A nanobody against citrate lyase acyl carrier protein

The starting design was a nanobody modelled against one flank of a bacterial citrate lyase acyl carrier protein, covering strands and their neighboring loops.

The target sequence was: MEIIKDALAGTLESSDVMVRIGPCDEPGIHLELESLVKQQFGNAIERVARETLAKLGVERAHVVIDDKGALECVLRARVQAAVMRAAEQTEIQWGAI

The nanobody began as: QVQLQESGGGLVQAGGSLRLSCTTSGLTFSRSFLSWFRQAPGEEREFVGAISGSDGYTDYADSVKGRFTISRDNAKNTFYLQMNSLKTEDTAVYYCAALSRGSSPSSRFTYYWGQGTQVTVSS

Computed backbone of the complex, before any changes:
């Protein structure tokens, strides 16, 4: 999917994560991460986010992730929702993630 | 430079309403995510809600859903927090914030914060 507009998903409440995504002309995922558990889990959070973006076919984006202790399943759902809105997609094949 | 300034804070009775404004300069709303936070004495800053400047999509903390509404006026470079059915627990310093990127396609998002405005809800 191509990121064509800025979009957000999620909140900054406890146990949630906010994912904000925008277009980028440069190749690759330009990801910034803030997390309450960054020292312990920052690599896993970034890996799950990048894995989810790759499964959705996102090759170019700016991504900002603000994690307040979300479960991995919540993170995947917020990334997917942000991507769908940023690519202006209304349907997705659920087996892709 | 980018600046954010809150206004509209004050004293209000429980059950009342108040509208906060965040006037911005140096931002383009279509490349910005706009948010409200609050901090009560002795507590950590908590999320209230956010609006996407590009399409107006909103999300709120559970504690304020149905009572608070965020809106924006791109022509005035201003976004708002309409607070209805106020409770004493809504007493806090309210902050506006923006996560914004520049006009270049390779520009990254940067955070900007306002200075805060006091809201006091009396019983």
């Amino acid at each position: 999917m191509e990121i064509i507009k800025d979009a957000l998903a999620g909140t900054l409440e406890s146990s949630d994560v906010m994912v904000r995504i925008g277009p980028c002309d440069e190749p690759g995922i330009h990801l910034e991460l803030e997390s309450l558990v960054k020292q312990q889990f920052g690599n896993a959070i970034e890996r799950v986010a990048r894995e989810t973006l790759a499964k959705l076919g996102v090759e170019r984006a700016h991504v900002v992730i603000d994690d307040k202790g979300a479960l991995e399943c919540v993170l995947r759902a917020r990334v997917q929702a942000a991507v769908m809105r940023a690519a202006e997609q209304t349907e997705i094949q659920w087996g892709a993630i | 430079q980018v600046q954010l300034q809150e206004s509209g804070g004050g004293l209000v009775q429980a059950g009342g309403s108040l509208r906060l404004s965040c006037t911005t300069s140096g931002l383009t709303f279509s490349r910005s995510f706009l948010s409200w936070f609050r901090q009560a004495p002795g507590e950590e800053r908590e999320f209230v809600g956010a609006i996407s400047g590009s399409d107006g999509y909103t999300d709120y903390a559970d504690s304020v859903k149905g009572r608070f509404t965020i809106s924006r006026d791109n022509a005035k470079n201003t976004f708002y927090l309409q607070m209805n059915s106020l409770k004493t627990e809504d007493t806090a310093v309210y902050y506006c914030a923006a996560l914004s990127r520049g006009s270049s396609p390779s520009s990254r998002f940067t955070y900007y914060w306002g200075q805060g405005t006091q809201v006091t809800v009396s019983s």

Structures and outcomes here all came from a model's predictions, and no binding was measured. Numbering runs sequentially along each chain, without an antibody scheme, and residues belong to the nanobody unless labelled as the target's.

F33 in CDR1 lay against target D6, A7, L8 and R20. Framework residues F37 and F47 covered target L12, with F47 also reaching target T11 and M18. CDR2 sat around target L8 and K5, while CDR3 stretched across target R20, H62 and V64. Each trial altered the best design so far, the parent sequence, and was judged against it.

Trial 1 combined Y57F and F109W. Y57 had rested on target L8 and R85, and F109 on target I21, G22, H62 and V64. Computed binding hardly moved, and the parent sequence stayed. F57 kept the same partners, suggesting that the hydroxyl was dispensable. W109 held only target H62 and V64. R101 gained contacts with target P23 and H62, while S107 lost its backbone hydrogen bond to the latter.

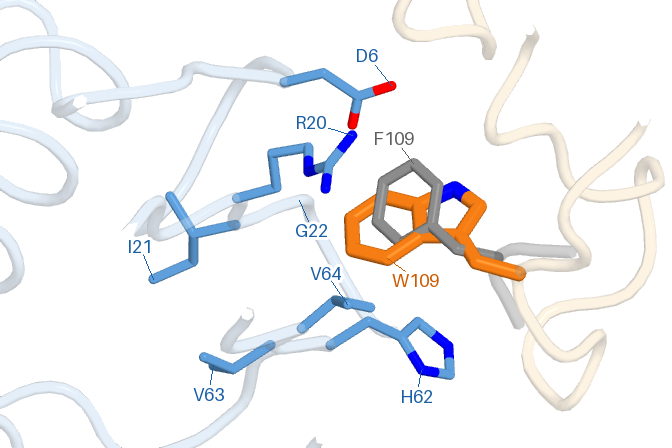
F109W is shown with target R20, I21, G22, H62 and V64, with the old side chain gray, the new one orange and target residues blue. Each close-up shows one of several predicted models, with close polar atoms joined by dashes; the text counts only contacts that most of the models share.

Trial 2 made D55L and Y111Q. D55 had formed a salt bridge with target K5, and Y111 had lain on target R20 and hydrogen bonded to target R20 and D66. The variant was far less likely to bind, by the model, and was dropped. It had no reliable placement. Leucine cannot pair with a lysine's charge and glutamine lacks a ring, so either loss may have mattered.

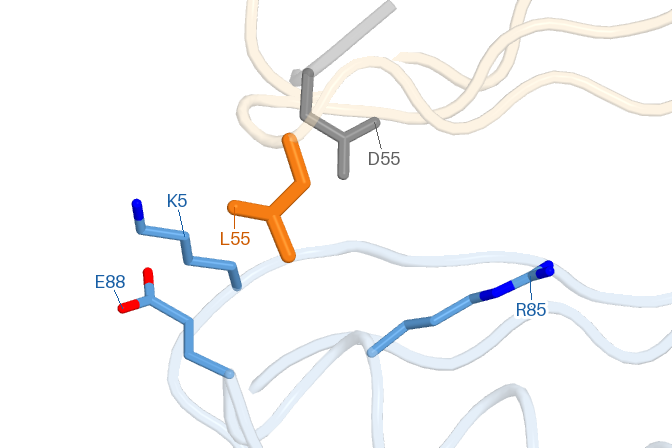
D55L is shown with target K5, R85 and E88.

In trial 3, D55W replaced that same partner of target K5, and D59L changed a residue resting on target T11. The pair was predicted to be severely damaging and was discarded. The model could not settle on a complex, perhaps because two hydrophobic groups now faced polar side chains.

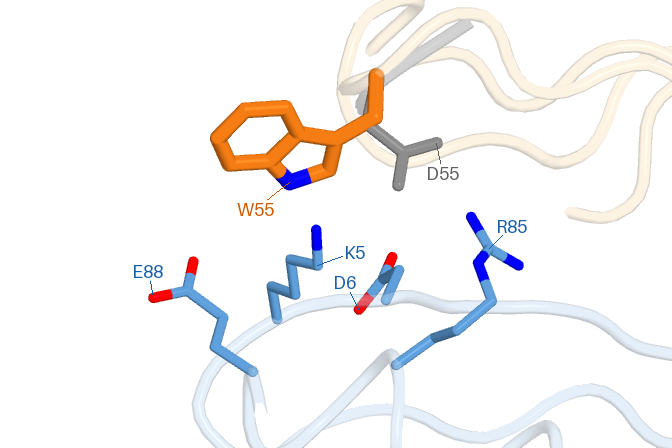
D55W, with the variant laid onto the earlier design's pose, is shown with target K5, D6, R85 and E88.

Trial 4 paired D59L, again beside target T11, with Y57Q, which removed the ring on target L8 and R85. Computed binding fell steeply, leaving the parent sequence in place. No dependable arrangement emerged. Glutamine may have covered the target's leucine poorly, although D59L, shared with the previous trial, was equally suspect.

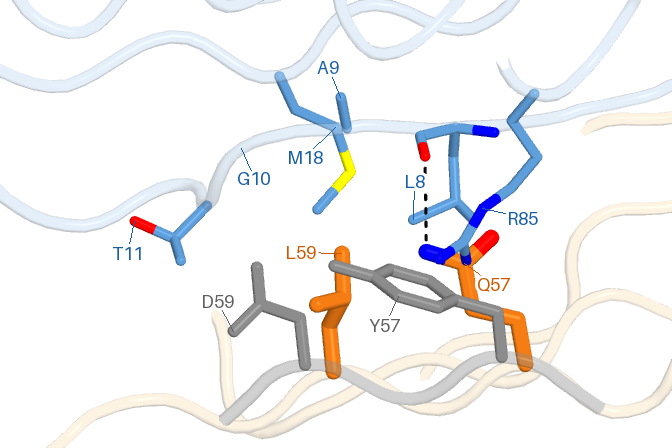
Y57Q and D59L are shown with target L8, G10, T11 and R85.

Trial 5 introduced two glycines, S30G and S107G. S30 had only grazed target D6, and S107 had hydrogen bonded through its backbone to target H62. Both were predicted to be tolerated, without a gain, and were not kept. The contacts persisted, which made sense, since a backbone bond needs no side chain.

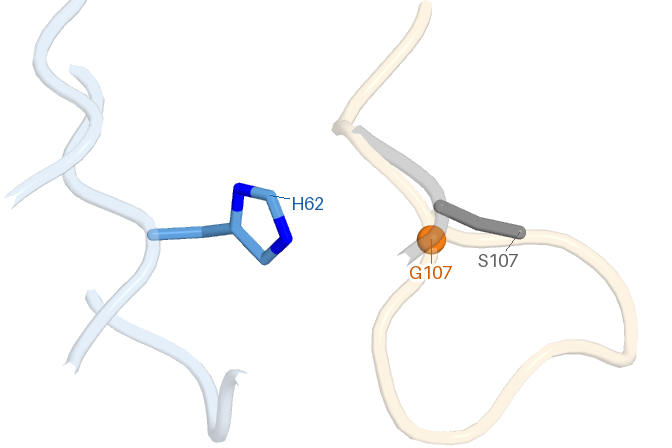
S107G is shown with target H62.

Trial 6 joined D59Q, next to target T11, with F109W, over target I21, G22, H62 and V64. This was a better predicted binder and became the parent sequence. Q59 reached target G10 as well as T11, and W109 added target R20 to the phenylalanine's partners. R101 gained a hydrogen bond to the backbone of target P23, while S107 lost its bond. A longer, neutral side chain and a broader ring plausibly covered more surface, though F109W had brought no net gain alongside Y57F.

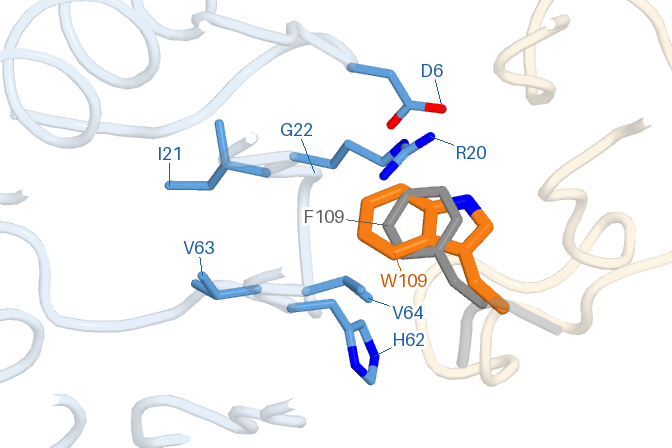
F109W is shown with target R20, I21, G22, H62 and V64.

Trial 7 brought in two acids, F33D and Y57E. F33 had covered target D6, A7, L8 and R20, and Y57 target L8 and R85. The combination was computed to be strongly unfavorable and was set aside. The binding position became uncertain. Despite the nearby arginines, charges probably made poor substitutes for rings around the target's hydrophobic L8.

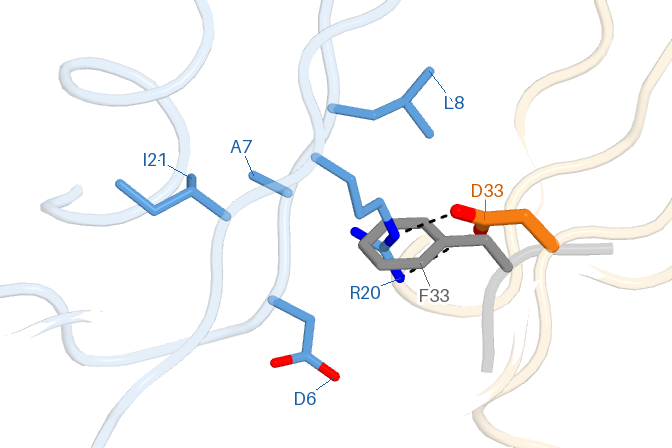
F33D is shown with target D6, A7, L8 and R20.

Trial 8 tested R101D and S106L. R101 had formed a salt bridge with target D6 and bonded to the backbone of target P23, while S106 had brushed target E26 and H62. Computed binding dropped sharply, so neither was retained. The model found no convincing fit. The charge reversal offered one explanation, since an aspartate would repel target D6.

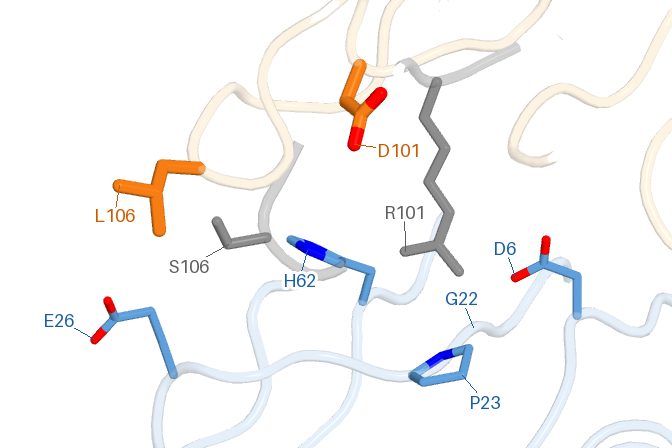
R101D and S106L are shown with target D6, P23, E26 and H62.

Trial 9 used D55L and R101F, replacing the charged partners of target K5 and D6. The result was a much poorer predicted binder and went no further. It lacked a well-defined pose, plausibly because neither new side chain could form a salt bridge.

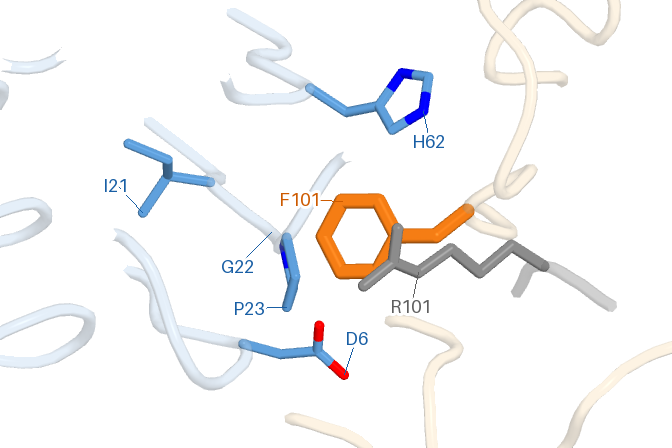
R101F is shown with target D6, G22, P23 and H62.

In trial 10, the replacements were L99G and R108Y. L99 had packed against target R20 and V64, and R108 had formed a salt bridge with target E32. By the model, binding became far less likely, and the parent sequence stood. No trustworthy complex resulted. Glycine may have left a hollow and loosened CDR3, while tyrosine gave up a charge pair.

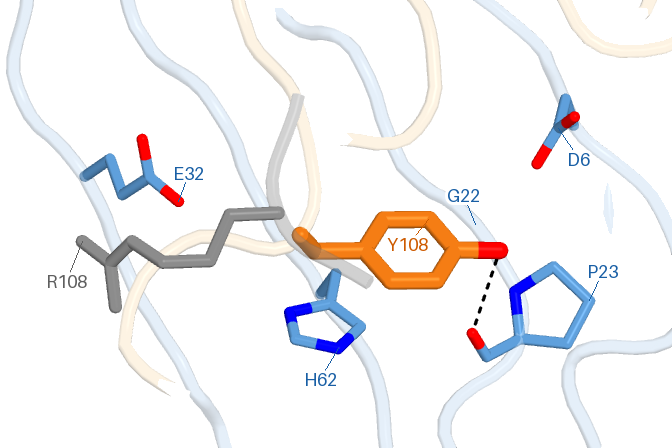
R108Y is shown with target E32, H62 and P23.

Trial 11 made R101L and R108S, exchanging the arginines paired with target D6 and E32. This was computed to be unfavorable and was rejected. L101 made no consistent contact, and S108 only skimmed target E32 and H62. S52 and P105 lost their packing on target L8 and D25, respectively. R31 took up a salt bridge with target D6, apparently too little compensation.

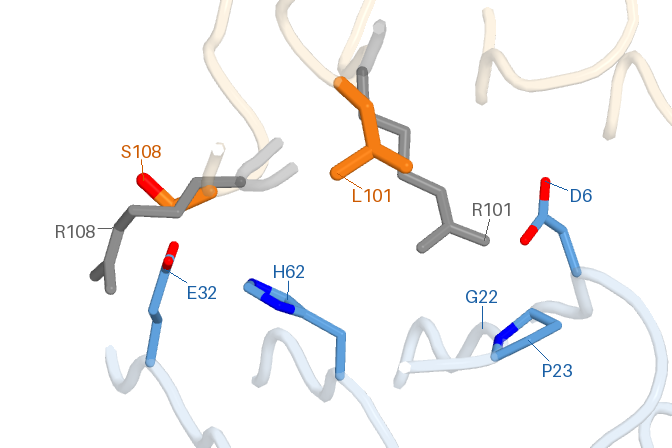
R101L and R108S are shown with target D6, P23, E32 and H62.

Trial 12 combined Q59D and Y111D. Q59 had rested on target G10 and T11, and Y111 had hydrogen bonded to target R20 and D66. Computed binding went down a long way, and both were dropped. D59 made only glancing contacts with target L8, G10 and T11, and D111 had no stable partner. Shortening both side chains may have cost too much contact at once, but their shares could not be separated.

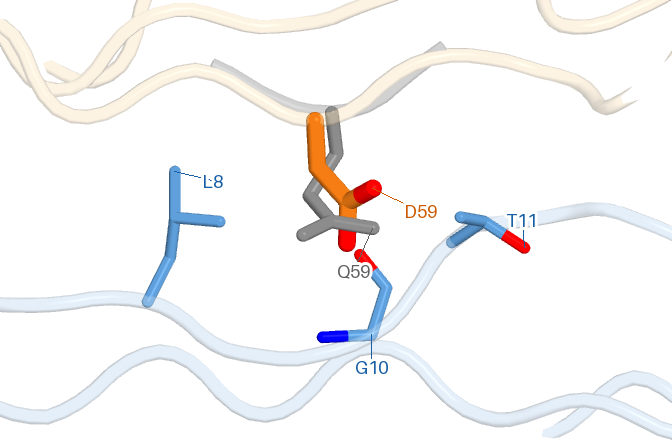
Q59D is shown with target L8, G10 and T11.

Trial 13 paired Y57F, on target L8 and R85, with P105S. P105 had lain against target D25, with a backbone hydrogen bond to target H62. The pair was predicted to be advantageous and joined the parent sequence. F57 preserved its contacts, S105 kept the proline's and added target C24, and R31 formed a salt bridge with target D6. Releasing proline's constraint may have let CDR3 settle closer, though P105S was never tested alone.

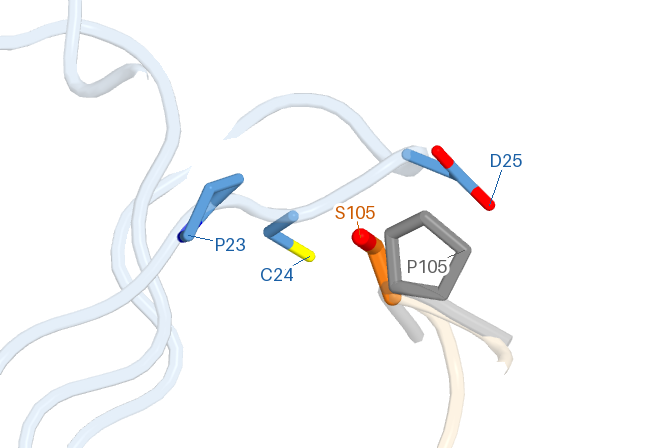
P105S is shown with target P23, C24 and D25.

Trial 14 tried R31L and Y111D. R31 had been paired with target D6, and Y111 now hydrogen bonded only to target D66. Computed binding was essentially level, so the parent sequence remained. L31 merely brushed target D6, and D111 found no lasting contact. Neither original interaction seemed essential in this setting.

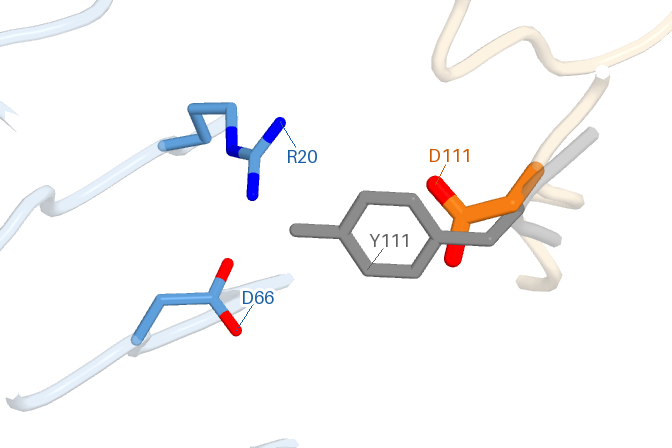
Y111D is shown with target R20 and D66.

Trial 15 made L99V and S106T. L99 had packed on target R20 and V64, while S106 had lightly touched target D25, E26 and H62. The variant was less likely to bind, by the model, and was not adopted. V99 no longer reached target V64, and T106 grazed only target E26. R31, R101 and S105 lost contacts with target D6, P23 and C24, respectively. Valine was probably too short, and branching close to the backbone may have shifted the loop.

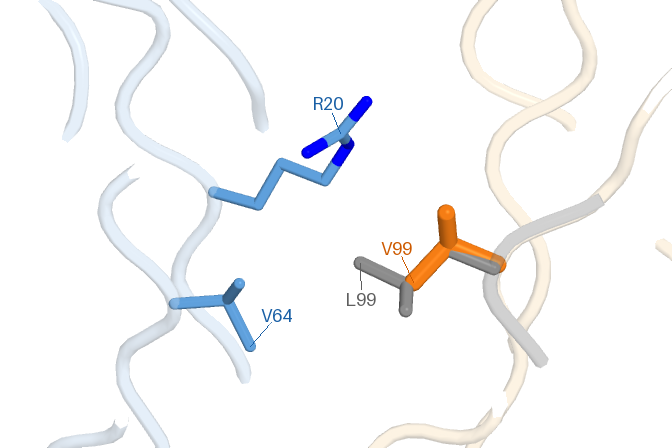
L99V is shown with target R20 and V64.

Trial 16 combined F29L, where the phenylalanine had no regular target contact, with Y111D, removing the hydrogen bond to target D66. Computed binding went up, and this became the parent sequence. Neither new residue touched the target consistently. S105 gained a hydrogen bond to target D25 but left target C24, and R31 lost its salt bridge. The contacts did not explain the gain, and Y111D's mixed history argued against crediting it alone.

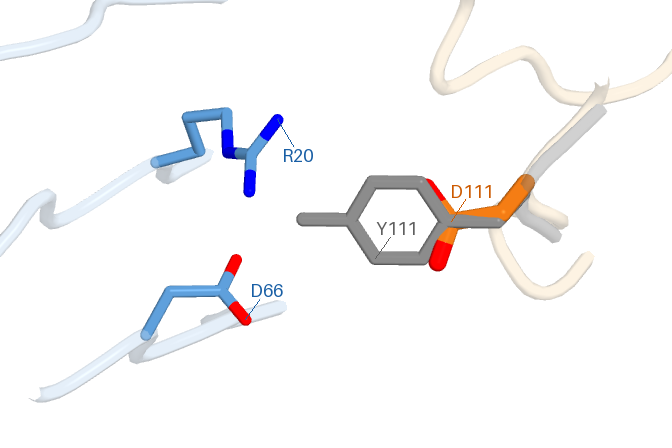
Y111D is shown with target R20 and D66.

Trial 17 introduced I51W and S52W. I51 had just reached target L8, and S52 had packed against it. The replacements were predicted to be highly damaging and were discarded. The model could not place the nanobody with confidence, possibly because two adjacent tryptophans crowded the site or distorted CDR2.

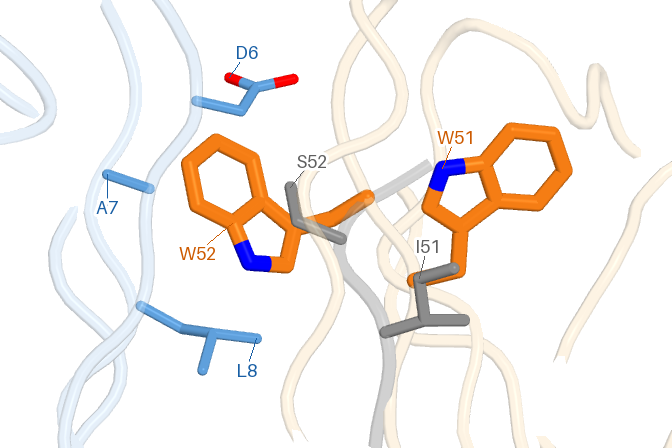
I51W and S52W are shown with target D6, A7 and L8.

Trial 18 made R101I and R108W. R101 had held target D6 and P23, and R108 target E32. This was a poorer predicted binder and was not kept. I101 had no persistent contact, W108 lay on target H30 and H62, and S105 lost its hydrogen bonds to target D25 and H62. R31 paired with target D6 and Q59 bonded to the backbone of target G10, but the new contacts apparently could not make up for the arginines.

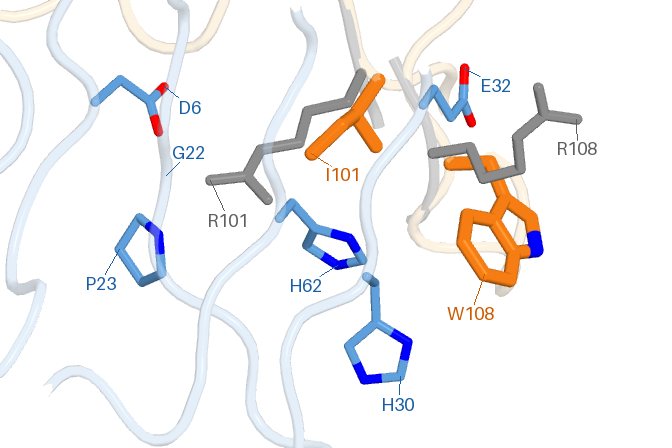
R101I and R108W are shown with target D6, P23, H30, E32 and H62.

The best design overall came from trial 16 and carried F29L, Y57F, D59Q, P105S, F109W and Y111D. It was a far better predicted binder than the start, with a confidently modelled interface.

Its sequence was: QVQLQESGGGLVQAGGSLRLSCTTSGLTLSRSFLSWFRQAPGEEREFVGAISGSDGFTQYADSVKGRFTISRDNAKNTFYLQMNSLKTEDTAVYYCAALSRGSSSSSRWTDYWGQGTQVTVSS

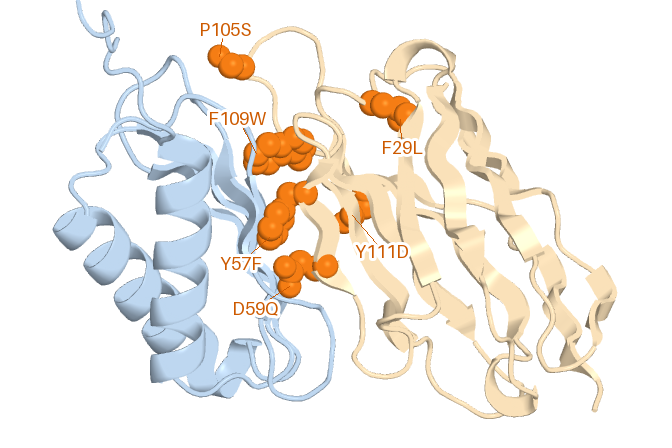
The whole final complex is shown with the target pale blue, the nanobody pale orange and the side chains that differ from the start as orange spheres.

So what did this target want? Because replacements came in pairs, each lesson remained an inference. The predictions favored aromatic rings at 33 and 57 around target L8, with a small residue at 52. Over target V64, they favored leucine's reach at 99 and a large aromatic at 109. Neutral glutamine at 59 appeared to suit the area around target G10, and serine at 105 the loop around target D25. F37 and F47 covered target L12 from start to finish, but were never varied.

The predictions also favored matched charges: D55 for target K5, R101 for target D6 and R108 for target E32. Every variant that altered one of these was a poorer predicted binder, whereas R31's salt bridge and Y111's hydrogen bonds could be spared in the later designs. By the model, the things to avoid were acids in place of the rings around target L8, tryptophans at 51 and 52 together, leucine at 59, a shorter side chain at 99, and giving up those charge pairs.